The target is an EthD domain-containing protein.

Target sequence: MSSQTTDKLPGLRTDRVRMLVLMTKNPSVSREEFERHWFEKHSQLILSQGIVKKNLLKYEQLHVNENARILLQQLNVPLIDCDGAVIFETESYEKFFETFNDPEFKAIIEPDEEHFLDPSKTRVIPLDFLAFIDK

Starting binder sequence: KSVADVSPAEKRRDQRLFDAFMRYFRRGKRTGSRADFEEARRLAAEMKKIYPKSLRSVRWIAIMDALIAAA

All structures and binding outcomes here are computed predictions, and none has been measured experimentally.

Q: In the binder's helix 3, Arg59 pairs with target Glu113 and lies against Met19, Phe100 and Val124, while Met64 touches target Phe97. Binder loop residue Gly32 grazes target Thr5. What do G32I, R59Q and M64F do together?

A: The mutant is predicted to bind far worse. It has no reliable modelled placement, so contacts cannot identify the cause.

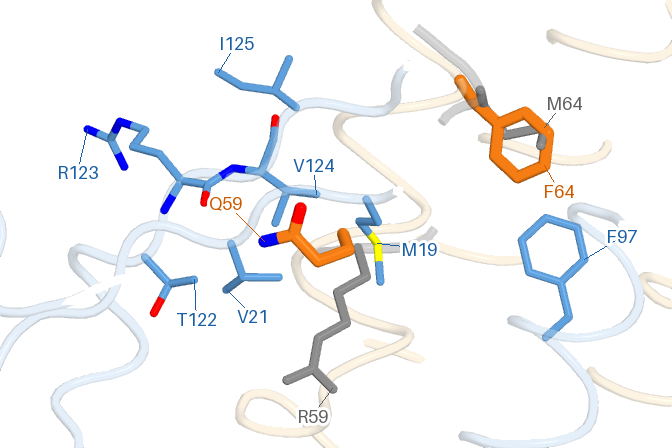
R59Q and M64F overlaid on the earlier pose near target Met19, Phe97 and Val124, with old side chains gray, new ones orange and target residues blue. Throughout, dashed lines are the polar contacts of just the one model drawn; a bond that most other predictions lack is treated as absent in the text.

Q: What about G32H alone, at that glycine beside target Thr5?

A: Predicted binding is about the same, and the swap is not kept. His32 finds no lasting partner, suggesting a peripheral position.

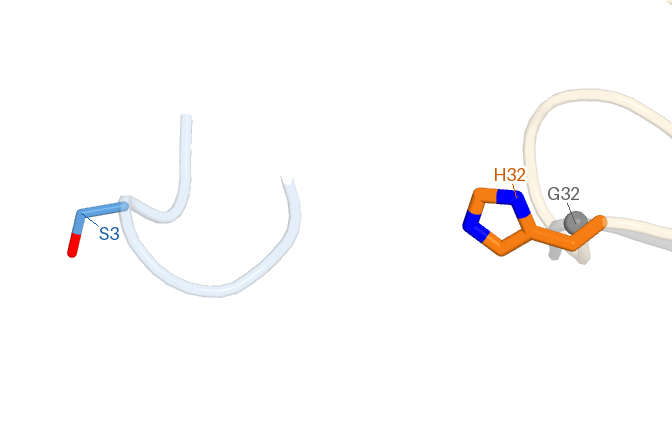
G32H near target Ser3.

Q: Binder loop residue Lys53 rests against target Glu114. How does K53E fare?

A: It is predicted to be harmful. Glu53 touches target Glu114 and Pro119, and bringing the acids together probably causes repulsion.

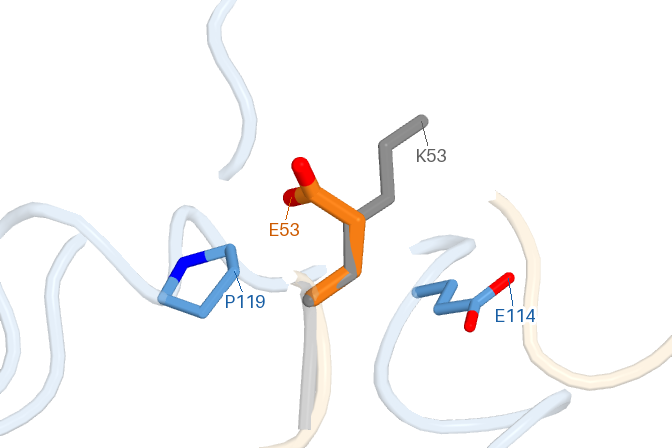
K53E with target Glu114 and Pro119.

Q: Binder Phe25, in helix 1, covers target Tyr93, Glu94 and Phe97. In helix 3, Arg56 touches target Phe100 and hydrogen-bonds to Asn101, and Met64 meets target Phe97. What follows from F25I, R56K and M64S?

A: This mutant is predicted to bind far more weakly, with no dependable pose. Smaller side chains may leave the target's aromatic patch poorly covered, though no swap is isolated.

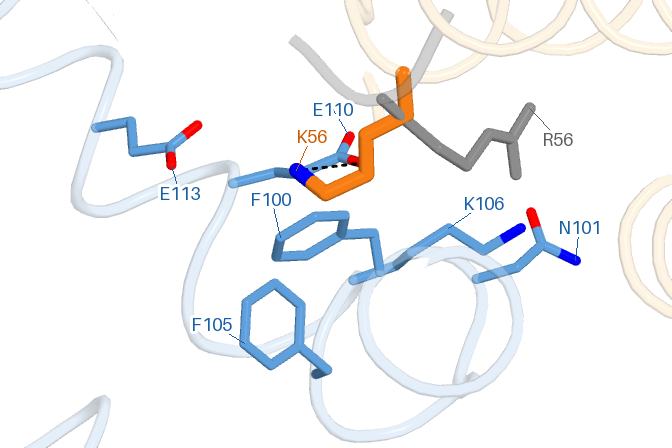
R56K near target Phe100, Asn101 and Lys106.

Q: Lys29, in binder helix 1, forms a salt bridge with target Glu94. What does K29E do?

A: The swap is predicted to be helpful, and this mutant becomes the working design. Glu29 sits near the like-charged Glu94, which cannot explain the gain. Nearby adjustments might: binder Arg26 switches from target Glu98 to Glu94, and binder Leu67 reaches target Tyr93, although some polar contacts disappear.

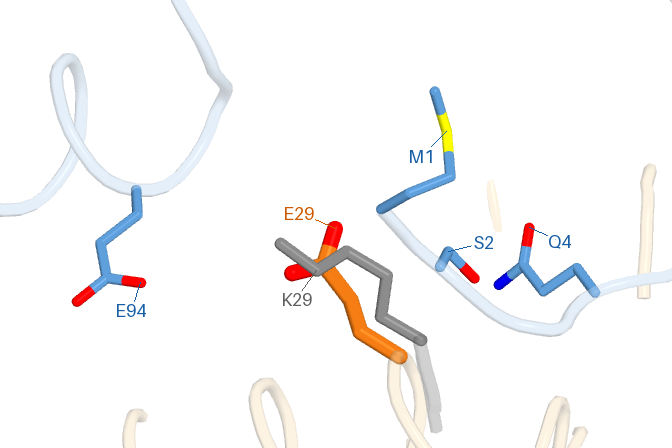
K29E near target Ser2, Gln4 and Glu94.

Q: The binder's terminal Lys1 has no steady partner, Leu55 in helix 3 touches target Pro119 and Thr122, and Arg59 pairs with target Glu113. What comes of K1R, L55I and R59E?

A: They are predicted to be harmless, but are not adopted. Arg1 stays free, Ile55 keeps leucine's partners, and Glu59 touches target Met19 and Val124. Binder Arg56 takes over the Glu113 bridge, perhaps compensating.

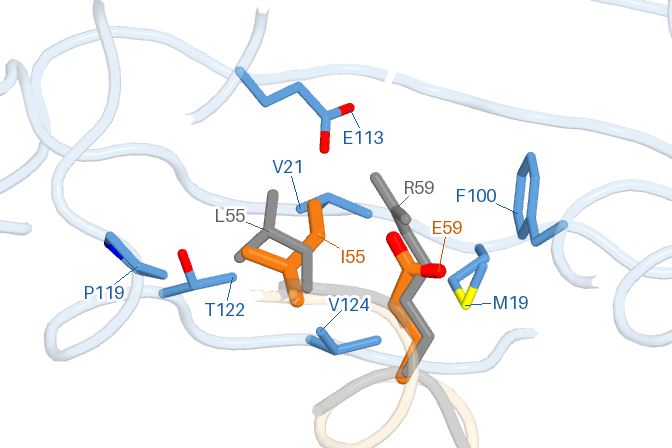
R59E and L55I with target Met19, Glu113, Pro119 and Thr122.

Q: Binder Met47, in helix 2, has no stable target contact. In helix 3, Leu55 meets target Pro119 and Thr122, and Ala62 meets target Val124. How do M47Q, L55I and A62E fare?

A: The mutant is predicted to bind worse. Ile55 adds target Glu113, while Glu62 bridges to target Arg123 and hydrogen-bonds to the Val124 backbone. These gains do not explain the decline. Gln47, still off the interface, might unsettle the binder's fold.

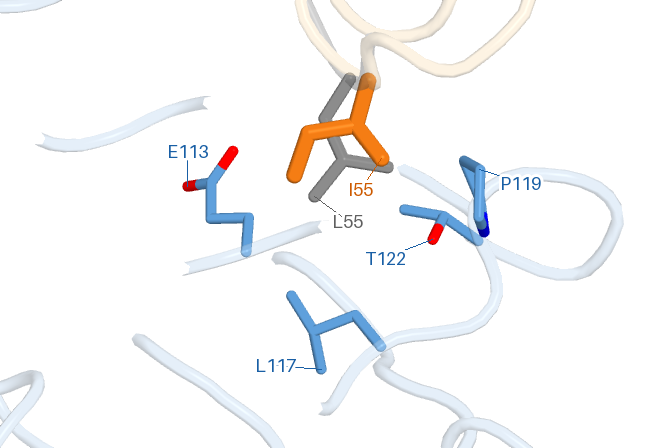
L55I among target Glu113, Leu117, Pro119 and Thr122.

Q: In binder helix 1, Asp14 skims target Lys106 and Glu29 neighbors target Glu94, while loop residue Lys53 now bridges to target Glu114. What happens with D14I, E29L and K53F?

A: Much weaker binding is predicted, and the binder finds no convincing placement. Trading charges for greasy side chains may suit these charged neighbors poorly.

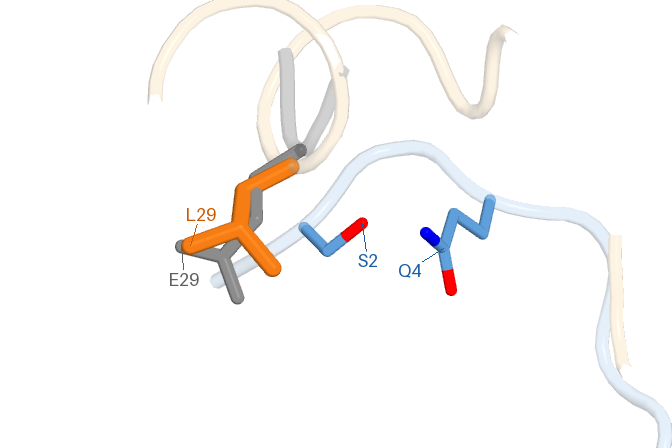
E29L superimposed on the earlier pose, near target Ser2 and Gln4.

Q: Binder Lys1 is free, Arg59 contacts target Met19, Phe100 and Glu113, and Ala62 touches target Val124. What do K1G, R59M and A62E do?

A: This mutant is predicted to bind more tightly and becomes the working design. Gly1 remains free. Met59 nestles among target Val21, Phe96, Phe100 and Val124, and Glu62 again engages target Arg123 and the Val124 backbone. A flexible nonpolar chain plausibly suits that hydrophobic pocket, with the acid securing its rim, but the credit cannot be divided.

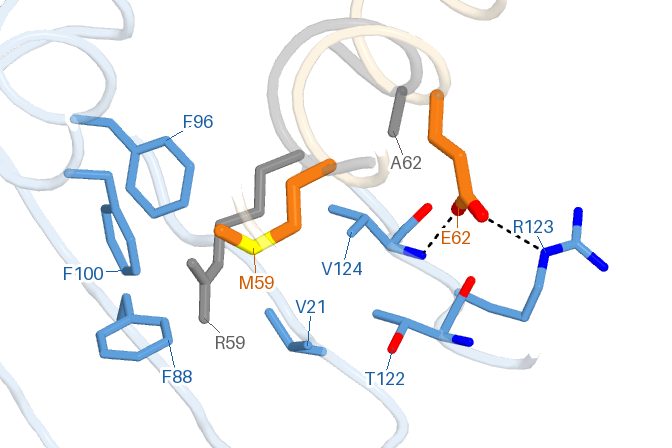
R59M and A62E with target Val21, Phe96, Phe100, Arg123 and Val124.

Q: Val3, in the binder's opening loop, lies against target Glu110, Pro111 and Glu114, its backbone hydrogen-bonded to Glu114. Does V3S matter?

A: The swap is predicted to be harmless, and the working design stands. Ser3 keeps the backbone bond and adds a side-chain bond to Glu114, perhaps offsetting the lost packing.

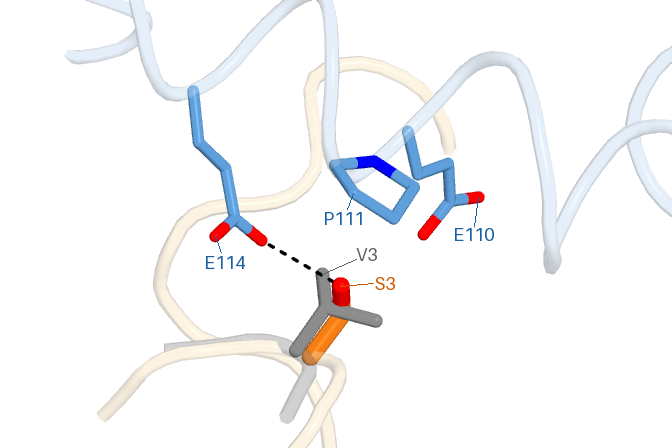
V3S beside target Glu110, Pro111 and Glu114.

Q: Lys11, in binder helix 1, has no regular target partner. What is the effect of K11E?

A: The mutant is predicted to bind about as well and is set aside. Glu11 forms a salt bridge with target Lys106, which may add little because binder Asp14 already pairs there.

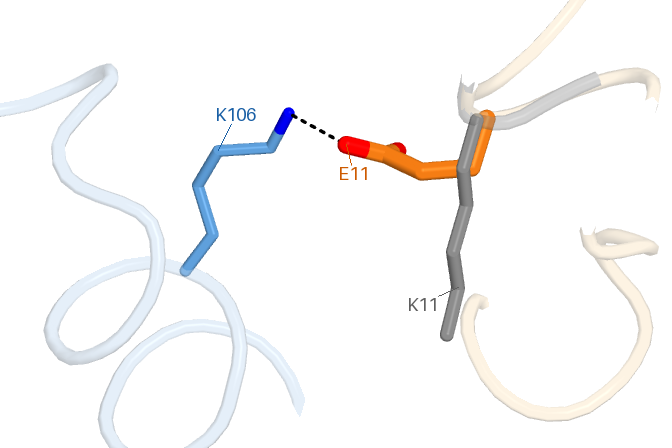
K11E with target Lys106.

Q: Binder Val3 holds target Glu114. In helix 3, Trp60 touches target Phe97 and Asn101, and Ile63 touches target Tyr93, Phe96, Phe97 and Val124. How do V3N, W60I and I63M fare?

A: Together they are predicted to be harmful. Asn3 leaves Glu114 for the target Lys106 backbone, Ile60 retains only Phe97, and Met63 only Tyr93 and Phe97. Thinner hydrophobic packing and a displaced loop could both contribute.

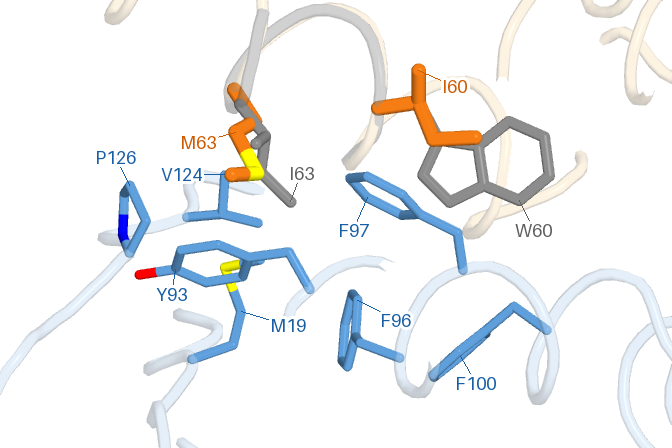
I63M and W60I near target Tyr93, Phe96, Phe97 and Phe100.

Q: Binder Glu62 pairs with Arg123 and bonds to the Val124 backbone on a target strand. What does E62Y do?

A: It is predicted to bind far worse. Tyr62 still lies against both residues but loses the salt bridge and hydrogen bond. As this is a lone swap, those polar links appear to matter much more than bulk.

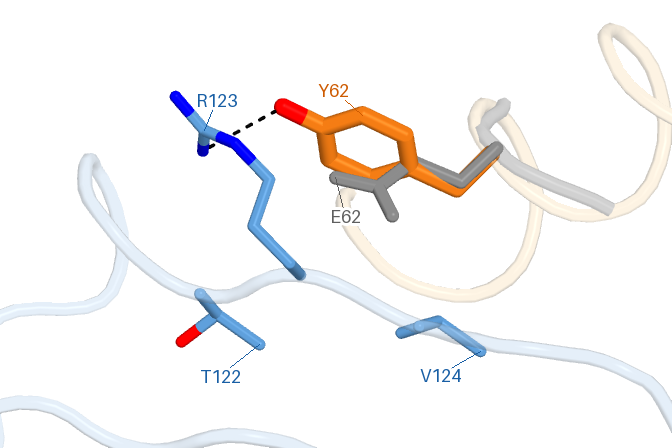
E62Y beside target Thr122, Arg123 and Val124.

Q: Binder Lys11 and Leu67, the latter in helix 3, lack steady partners, while Leu55 touches target Leu117 and Pro119. What results from K11E, L55I and L67F?

A: The mutant is predicted to bind better, and all three swaps enter the working design. Glu11 pairs with target Lys106, Ile55 adds target Thr122, and Phe67 rests on target Tyr93. Since K11E alone changed little, the added packing is the likelier cause, though neither hydrophobic swap is tested alone.

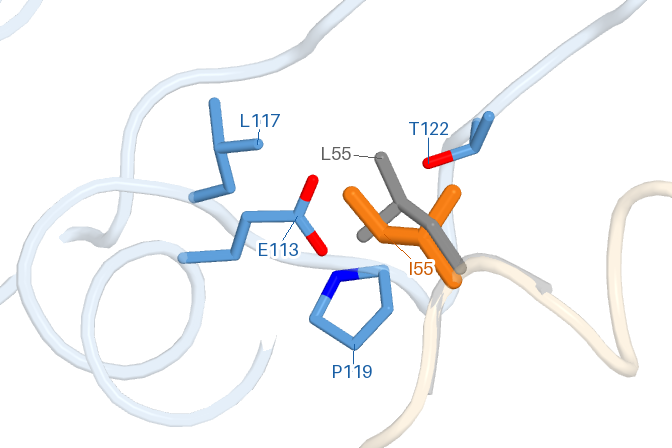
L55I with target Glu113, Leu117, Pro119 and Thr122.

Q: Binder Arg30, in helix 1, makes no lasting contact, Glu62 grips target Arg123 and Val124, and Phe67 meets target Tyr93. What about R30N, E62W and F67M?

A: The combination is predicted to be very harmful. Asn30 stays free and Met67 keeps Tyr93. Trp62 spreads over target Thr122, Arg123 and Val124 without glutamate's polar links, whose loss is the probable cause, as with E62Y.

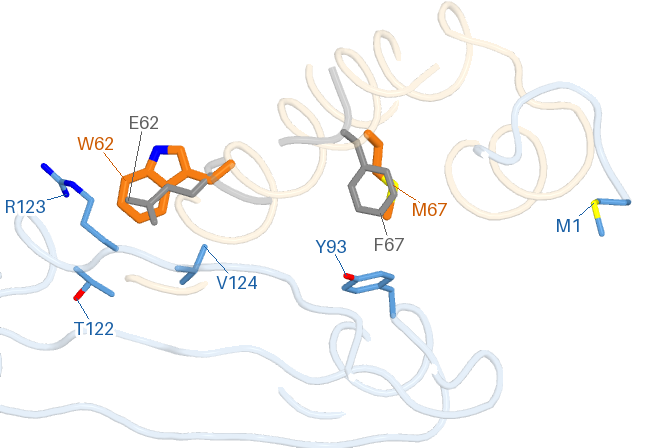
E62W and F67M near target Tyr93, Arg123 and Val124.

Q: Binder Val3 holds target Glu114, Glu29 sits near target Glu94, and Glu62 bridges to target Arg123. How do V3I, E29K and E62A fare?

A: Weaker binding is predicted. Lys29 regains its Glu94 bridge, but Ile3 only brushes target Pro111 and Ala62 scarcely reaches target Val124. Releasing both loop and strand contacts probably hurts, and undoing K29E may too.

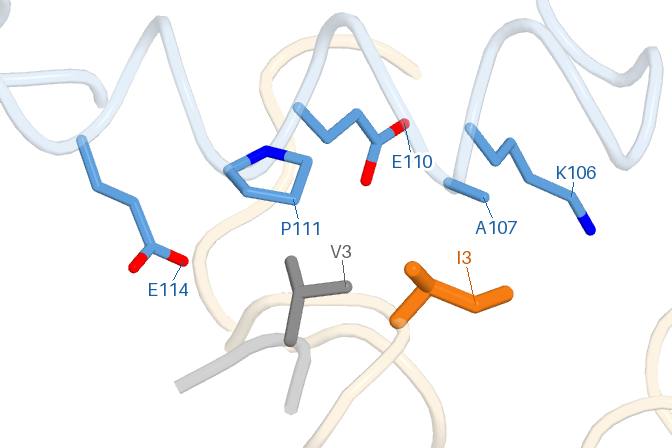
V3I near target Glu110, Pro111 and Glu114.

Q: In binder helix 3, Ile55 touches target Leu117, Pro119 and Thr122, Arg56 bridges to target Glu110, and Trp60 covers target Phe96, Phe97 and Phe100. What do I55F, R56F and W60M do?

A: This mutant is predicted to bind more weakly. Phe55 trades Pro119 for target Val21 and Glu113, Phe56 meets target Phe97, Phe100 and Asn101, and Met60 keeps only Phe97. The new rings apparently fail to repay the lost bridge and tryptophan packing.

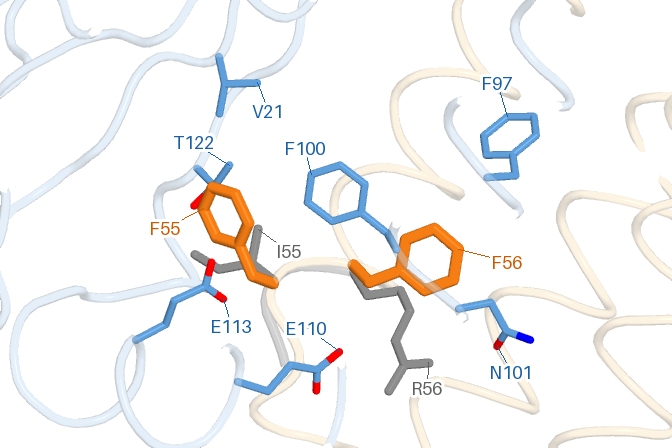
I55F and R56F among target Val21, Phe97, Phe100 and Glu110.

The best design overall carries K1G, K11E, K29E, L55I, R59M, A62E and L67F, and is predicted to bind far better than the start.

Final binder sequence: GSVADVSPAEERRDQRLFDAFMRYFRRGERTGSRADFEEARRLAAEMKKIYPKSIRSVMWIEIMDAFIAAA

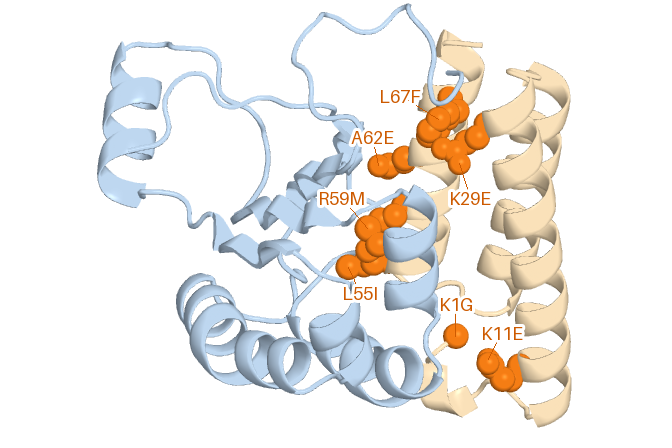
The whole final complex, with the target pale blue, the binder pale orange and side chains that differ from the start as orange spheres.

The predictions favor broad hydrophobic cover of target Tyr93, Phe96, Phe97 and Phe100. The binder supplies it through Phe18, Phe21, Met22 and Phe25 in helix 1, and Met59, Trp60, Ile63, Met64 and Phe67 in helix 3, with a branched aliphatic residue at 55 beside target Pro119. The clearest polar preference is glutamate at binder position 62, facing target Arg123 and the Val124 backbone. Glutamate is also favored over lysine at 29, while valine or serine at 3 holds target Glu114.

The predictions argue against aromatic residues at binder position 62 and glutamate at 53. Less certainly, because those swaps come in groups, they also discourage shrinking binder Phe25, Trp60 or Met64 and replacing Arg56.